Mutating a nanobody against a hemipteran 15-hydroxyprostaglandin dehydrogenase

Target sequence: MDLKGKVALVTGAAAGIGKAYCEELLKNGAKVSLCDINCQQGEQLVEQLCLKYGRDRALFCQCDVTDYNQFEESFEKTLAAFGNLDIVINNAGIFNDRFWELEVDVNLVS

Starting nanobody sequence: QVQLVESGGGLVQVGGSLRLSCVVSGSDFSRYVIGWYRQAPGKRREMVADILASGRTSYAGSVKGRFTISRDNAKKTSYLQMNNVKPEDTGVYYCRLWSAPTYWGQGTQVTVSS

The two are predicted to dock like this:
Amino acid sequence: MDLKGKVALVTGAAAGIGKAYCEELLKNGAKVSLCDINCQQGEQLVEQLCLKYGRDRALFCQCDVTDYNQFEESFEKTLAAFGNLDIVINNAGIFNDRFWELEVDVNLVS
Amino acid sequence: QVQLVESGGGLVQVGGSLRLSCVVSGSDFSRYVIGWYRQAPGKRREMVADILASGRTSYAGSVKGRFTISRDNAKKTSYLQMNNVKPEDTGVYYCRLWSAPTYWGQGTQVTVSS
């Protein structure tokens, strides 16, 4: 399945399974907002991914998902930057009850 | 065609105040998040403040209560009001347009002296 035109937000994205989700989404044509509390790892990863896939394909949002305001800011930054948000992978855990209003439909295996 | 130009940097005494400006051209400014970042010598660039299109703001813990970010969409300008400055506030201050691709200004130097 081709994910061109789709925008994904991934929490816990800077390492491990979250990083693998981001790489697989980008490989399939999606744009990705990478959210993680670890700013150093996250910014380095986004820089690497943008070199590989294009400067307009990935964005890093520092986000402590336990902080409602930071989680909401990640959504707003993603919508502002990419224009849409179609897929949410809450690898760090769903914390915000507004999350139910988003289409969460992608099960990706890396 | 997107350009961000910071201004207002300079020398400021400890405990003093300074106001930075970031003028954005070539974009649909009003819909984007604007960020202010800083970089001290030998350190990585770090977030200072963000202001969302809605006007909601967030701050790094080290500047909360001392710095205020604002925006004027009619002028396509963001401001960073720096009060009660400390030596650790010294660095180059950058503004960021949270678009894809993201755009940065060239920076303005702030130096806090005793």

The site on this dehydrogenase centres on a helical stretch carrying Glu72, Glu73, Glu76, Lys77, Ala80, Ala81 and Phe82. Beside it lie a strand with Leu59, Phe60 and Cys61, and a loop with Arg55 and Asp56. The nanobody's CDR1 loop starts near Ala80, CDR2 faces the glutamates, and CDR3 reaches the strand and loop. Numbering is sequential along each chain rather than by an antibody scheme.

All structures and binding effects here are computed, and none is measured in a laboratory. Each step mutates the current lead, meaning the best nanobody so far, and is compared with it.

Step 1. Does Tyr32 to Lys, in CDR1, bring about stronger predicted binding than the starting design has?

Prediction: Yes, stronger binding results, and this variant becomes the current lead. Tyr32 rests against the target's Ala80, whereas lysine hydrogen-bonds to that residue's backbone, which may suit an exposed carbonyl near a helix end. The binder's Arg31 loses its own bond to Ala80, and its Asp50 no longer sits close to the like-charged target Glu73.

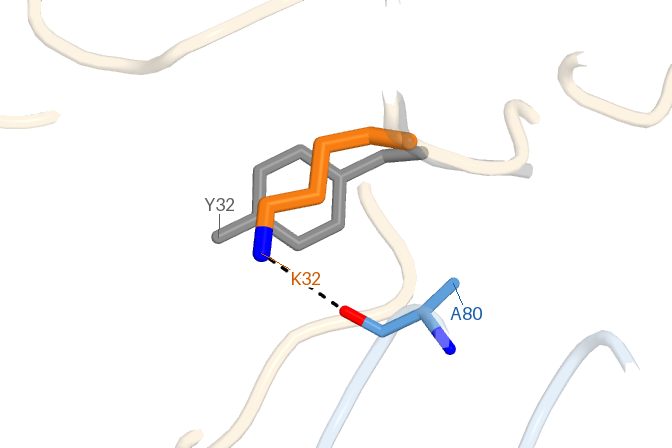
Tyr32 to Lys near Ala80, with the old side chain gray, the new one orange and target residues blue. Each close-up shows one of several predicted models, with close polar atoms joined by dashes; the text goes by what most predictions agree on, which may be fewer bonds.

Step 2. In what direction, if any, would Ala100 to Ser, in CDR3, move predicted binding?

Prediction: Downward, so alanine stays. Both residues touch the target's Phe82 and make a backbone-to-backbone hydrogen bond with Ala81. Serine replaces packing against Asp56 with a hydrogen bond to its backbone. These contacts do not explain the decline.

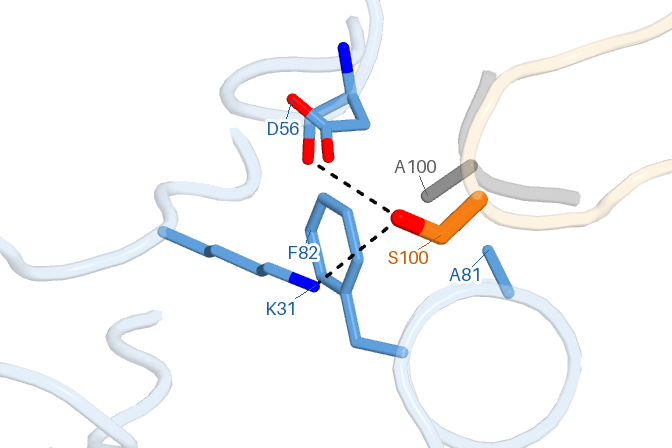
Ala100 to Ser, with target Lys31, Asp56, Ala81 and Phe82.

Step 3. True or false: Trp98 to Tyr, in CDR3, makes the nanobody a weaker binder in the model.

Prediction: True, it becomes weaker, and tryptophan is kept. Trp98 lies across the target's Leu59, Cys61 and Lys77, while tyrosine loses Cys61. The smaller ring probably covers less of the surface between strand and helix.

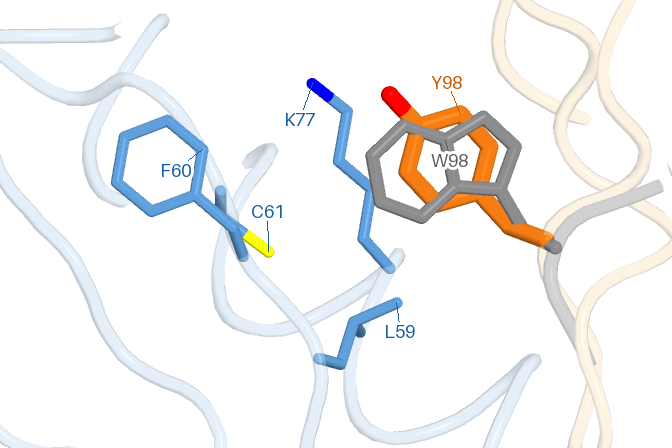
Trp98 to Tyr, with target Leu59, Phe60, Cys61 and Lys77.

Step 4. Could you tell me whether Arg56 to Ile, in CDR2, improves the predicted affinity?

Prediction: No, affinity drops sharply, and the current lead stands. Arg56 forms a salt bridge with the target's Glu72, and with isoleucine the nanobody cannot be placed reliably. A short, uncharged side chain seems poorly suited to this acidic face.

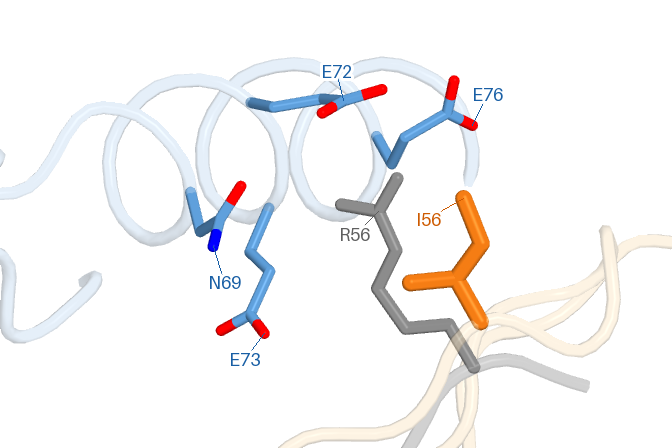
Arg56 to Ile, with target Asn69, Glu72, Glu73 and Glu76.

Step 5. I'm deciding whether to order the CDR2 variant with Arg56 to Glu and Ser58 to Trp. Is it expected to bind better or worse than the current lead?

Prediction: Much worse, so neither mutation is kept. Arg56 pairs with the target's Glu72 and Ser58 only grazes Glu73, but the variant has no dependable bound arrangement. Glutamate could be repelled by the acidic helix and tryptophan could crowd it, though this step cannot separate the effects.

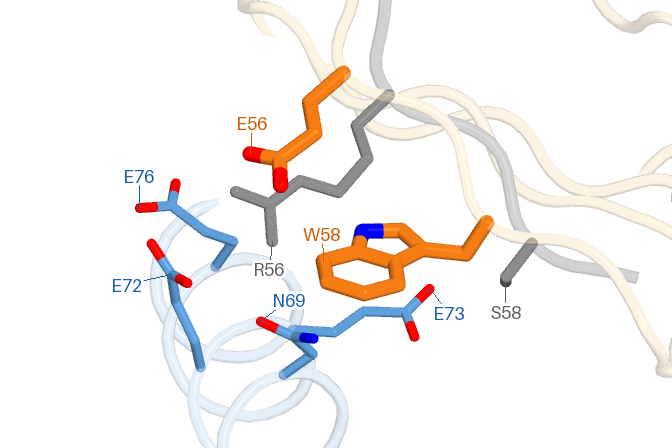
Arg56 to Glu and Ser58 to Trp, with target Asn69, Glu72, Glu73 and Glu76.

Step 6. Do Lys32 to Trp in CDR1 and Arg56 to Asn in CDR2 bring about stronger predicted binding?

Prediction: No, binding weakens greatly, and both are discarded. How the variant would sit is uncertain. It gives up the lysine that bonds to the target's Ala80 and the arginine that pairs with Glu72. Losing charge at binder position 56 would fit the earlier results, but Trp32 may also contribute.

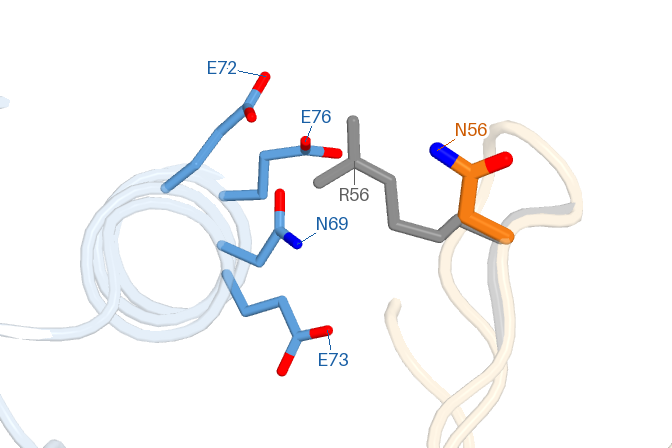
Arg56 to Asn, with the variant laid onto the earlier design's pose beside target Asn69, Glu72, Glu73 and Glu76.

Step 7. Which way, if at all, would Leu52 to Gln, in CDR2, move predicted binding?

Prediction: Steeply downward, so leucine stays. Leu52 nestles against the target's Glu73 and Glu76, while the glutamine variant settles into no convincing complex. Glutamates have nonpolar stems beneath their charged tips, and these may favor a more hydrophobic partner.

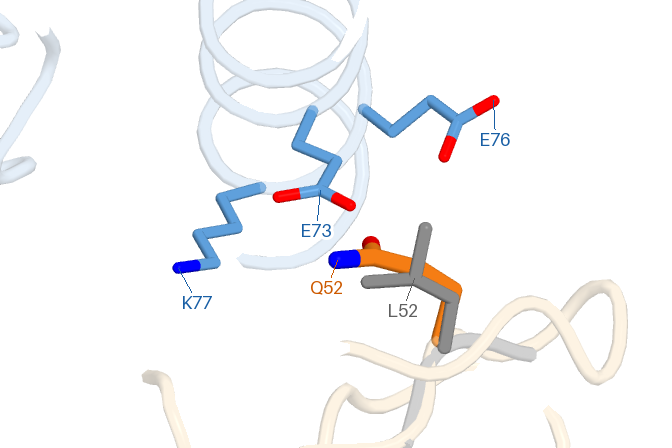
Leu52 to Gln, with target Glu73, Glu76 and Lys77.

Step 8. True or false: Arg31 to Met in CDR1, with Ser58 to Glu in CDR2, weakens modelled binding.

Prediction: True, it weakens, and the pair is dropped. Methionine, like Arg31, only brushes the target's Ala80. Glu58 presses against the target's Glu73, which serine hardly reaches, and the binder's Asp50 is again close to that same negative charge. Repulsion is a plausible cause, although neither mutation is tested alone.

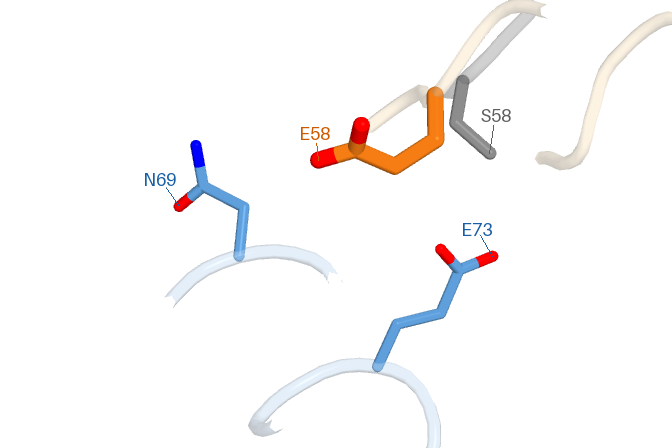
Ser58 to Glu, with target Asn69 and Glu73.

Step 9. I'd be obliged if you could tell me whether Ser58 to Gln, in CDR2, improves the predicted affinity.

Prediction: No, affinity drops, and serine remains. Glutamine turns a glancing contact with the target's Glu73 into fuller packing without adding charge. Every larger residue tried here belongs to a poorer variant, which suggests that room is limited.

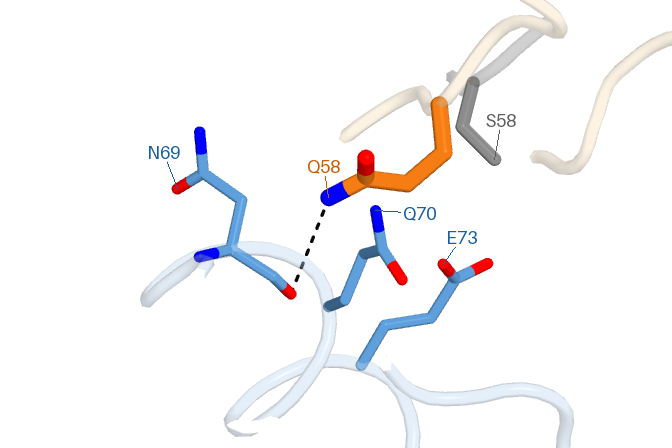
Ser58 to Gln, with target Asn69, Gln70 and Glu73.

Step 10. Suppose I order the Val33 to Glu variant, mutated in CDR1. Should I expect better or worse binding?

Prediction: Far worse, so valine is retained. Val33 packs against the target's Lys77. Glutamate might seem a natural partner for lysine, yet the model finds no trustworthy placement. Burying a charge near the binder's own Asp50 may be too costly.

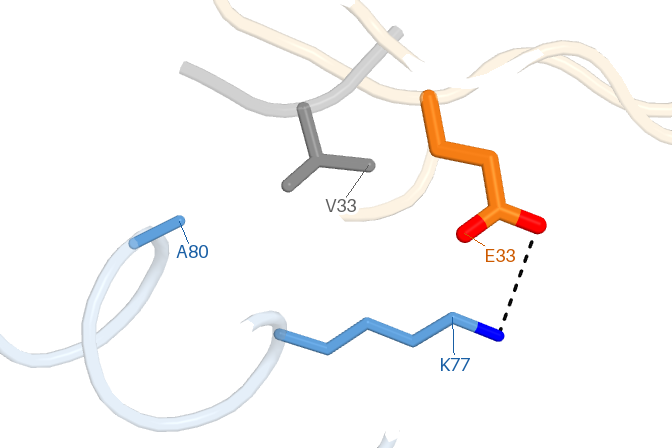
Val33 to Glu, with target Lys77 and Ala80.

Step 11. Does Leu52 to Tyr, in CDR2, bring about stronger predicted binding than the current lead has?

Prediction: Yes, stronger binding results, and Tyr52 joins Lys32 in the current lead. Tyrosine keeps leucine's packing against the target's Glu73 and Glu76 and extends it to Lys77. The binder's Arg56 also gains a salt bridge with Glu73. The broad ring probably makes a better cover for the stems of these long side chains.

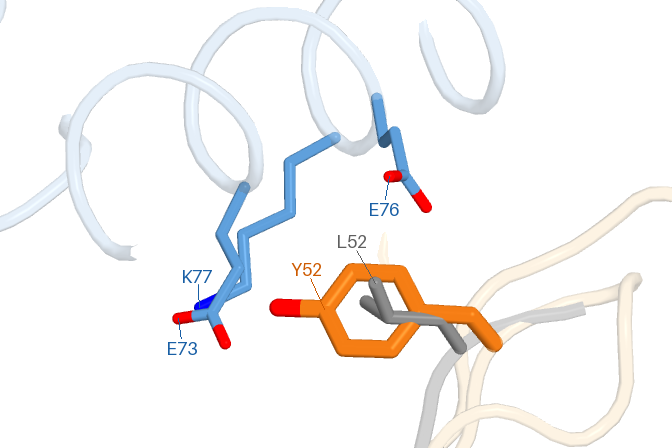
Leu52 to Tyr, with target Glu73, Glu76 and Lys77.

Step 12. With Tyr52 in place, in what direction, if any, would Trp98 to Tyr move predicted binding?

Prediction: Downward, and tryptophan stays in CDR3. Here Trp98 touches the target's Leu59 and Lys77, while tyrosine loses Leu59 and adds a hydrogen bond to Lys77. The binder's Ser58 gains a hydrogen bond to Glu73, and its Arg96 gains a salt bridge to Glu43 and a bond to the Phe60 backbone. These polar additions apparently cannot replace the larger ring's packing.

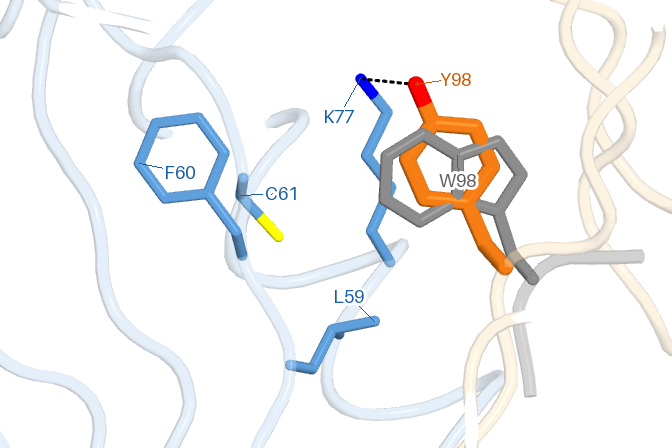
Trp98 to Tyr, with target Leu59, Phe60, Cys61 and Lys77.

Step 13. True or false: Arg56 to Lys in CDR2, with Ala100 to Ser in CDR3, weakens modelled binding.

Prediction: False, it strengthens, and both enter the current lead. Arg56 at this point bridges the target's Glu72, Glu73 and Glu76. Lysine gives up Glu72, keeps the other bridges and packs against Glu73. Ser100 bonds to the backbones of the target's Asp56 and Ala81 and still touches Phe82, while the binder's Trp98 shifts from Leu59 to Cys61. Serine alone fared worse in step 2, but in a different background, so neither mutation can take sole credit.

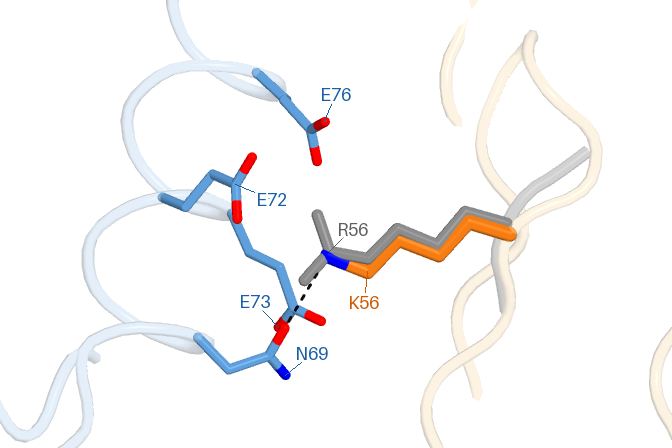
Arg56 to Lys, with target Asn69, Glu72, Glu73 and Glu76.

Step 14. Would you kindly tell me whether Tyr103 to Gln, in CDR3, improves the predicted affinity?

Prediction: No, affinity is about steady, and the current lead is unchanged. Neither residue makes lasting contact with the target, which probably explains the indifference.

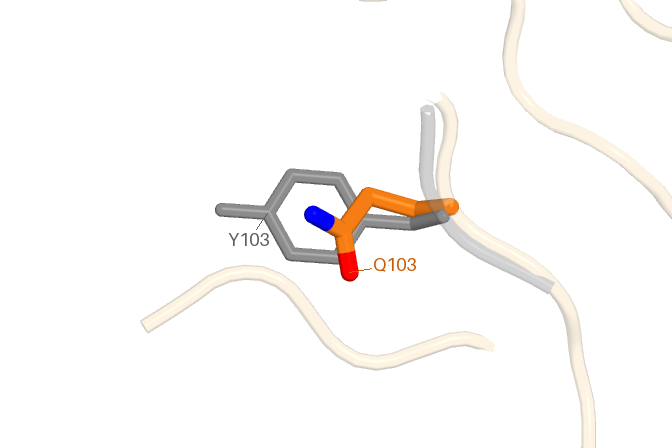
Tyr103 to Gln, with no target residue close enough to be drawn.

Step 15. I'm considering the CDR3 variant with Ser99 to Val and Pro101 to Tyr. Is it predicted to bind better or worse?

Prediction: Much worse, so both are left behind. Ser99 skims the target's Ala81, and Pro101 lies against its Arg55 and Asp56. The variant yields no reliable complex. Added bulk or the loss of proline's rigidity could reshape the loop, but the individual effects are unknown.

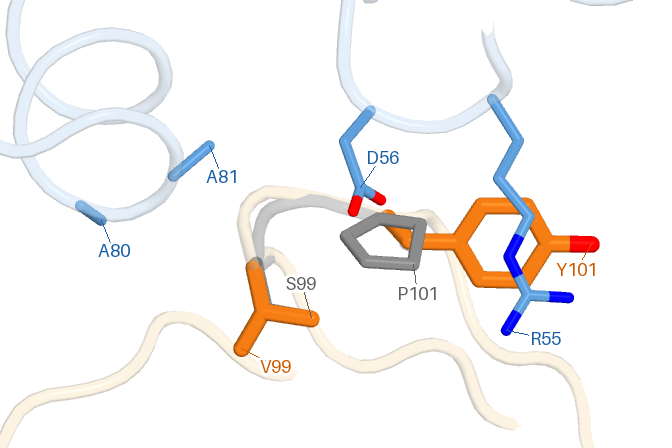
Ser99 to Val and Pro101 to Tyr, with target Arg55, Asp56, Ala80 and Ala81.

Step 16. Do Val33 to Ile in CDR1 and Asp50 to Ser in CDR2 bring about stronger predicted binding?

Prediction: No, binding weakens severely, and neither is kept. Val33 lightly touches the target's Glu76, Lys77 and Ala80, and Asp50 forms a salt bridge with Lys77. The model cannot position the variant with confidence. Serine removes that charge pairing and isoleucine may crowd the helix, so either could be responsible.

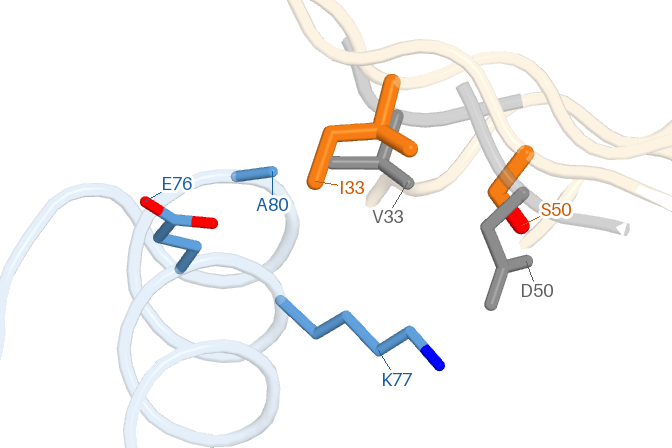
Val33 to Ile and Asp50 to Ser, with target Glu76, Lys77 and Ala80.

Step 17. In what direction, if any, would Lys32 to Tyr in CDR1, with Ser100 to Ala in CDR3, move predicted binding?

Prediction: It stays about level, and the current lead keeps lysine and serine. The restored starting residues trade hydrogen bonds for packing, Tyr32 against the target's Ala80 and Ala100 against its Asp56, Ala81 and Phe82. The binder's Arg31 regains its bond to Ala80, and Trp98 moves from Cys61 back to Leu59. Given steps 1 and 2, opposing effects may be cancelling.

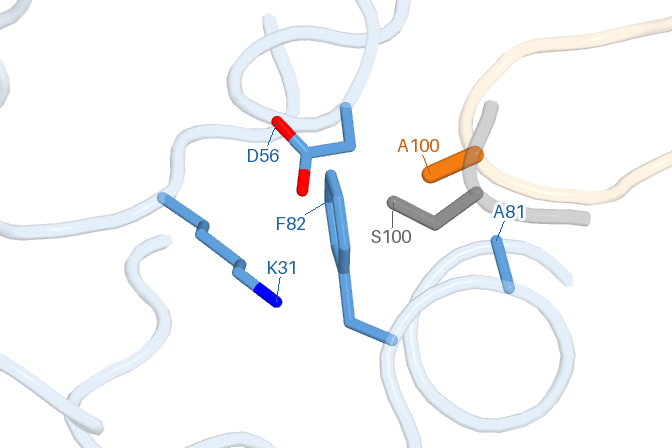
Ser100 to Ala, with target Lys31, Asp56, Ala81 and Phe82.

Step 18. True or false: Tyr52 to His, in CDR2, makes the nanobody a weaker binder in the model.

Prediction: True, it becomes much weaker, so tyrosine stays. Histidine still packs against the target's Glu73 and Lys77, but meets Glu76 through a hydrogen bond in place of packing. The contacts hardly explain so large a loss. Together with the glutamine result, it suggests that this spot prefers broad nonpolar surface.

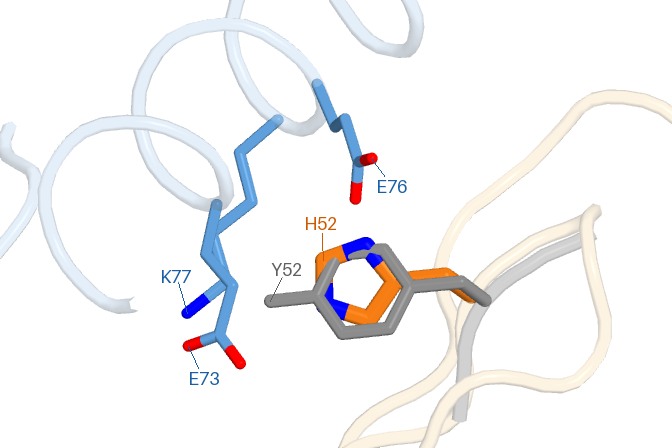
Tyr52 to His, with target Glu73, Glu76 and Lys77.

The best design overall comes from step 13 and carries Tyr32 to Lys, Leu52 to Tyr, Arg56 to Lys and Ala100 to Ser. It is predicted to bind far better than the start, with moderate confidence in the modelled interface.

Final nanobody sequence: QVQLVESGGGLVQVGGSLRLSCVVSGSDFSRKVIGWYRQAPGKRREMVADIYASGKTSYAGSVKGRFTISRDNAKKTSYLQMNNVKPEDTGVYYCRLWSSPTYWGQGTQVTVSS

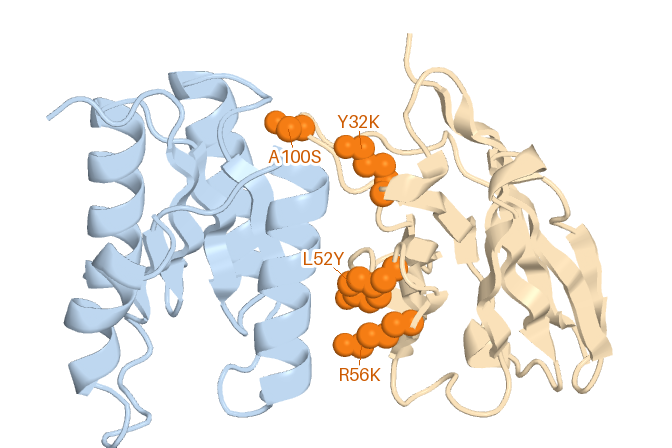
The final complex, with the target pale blue, the binder pale orange and side chains that differ from the start as orange spheres.

For this target, the predictions favor a binder that both pairs with the helix's charges and covers the stems beneath them. That means a long positive side chain at binder position 56 facing the glutamates, and tyrosine at 52 across Glu73, Glu76 and Lys77. The target's Lys77 is also met by the binder's Asp50, changed only as part of a pair, and by Trp98, whose large ring reaches the neighboring strand.

Around this core, the predictions support a hydrogen-bond donor from CDR1 for the target's Ala80 backbone, and keeping the binder's Val33, Ser58, Ser99 and Pro101. Both alanine and serine fit at binder position 100, beside the target's Phe82, while position 103 appears to matter little. They count against neutral or acidic residues at binder position 56, glutamine or histidine at 52, glutamate at 33, extra bulk at 58 and a smaller ring at 98, even where the replacement adds hydrogen bonds.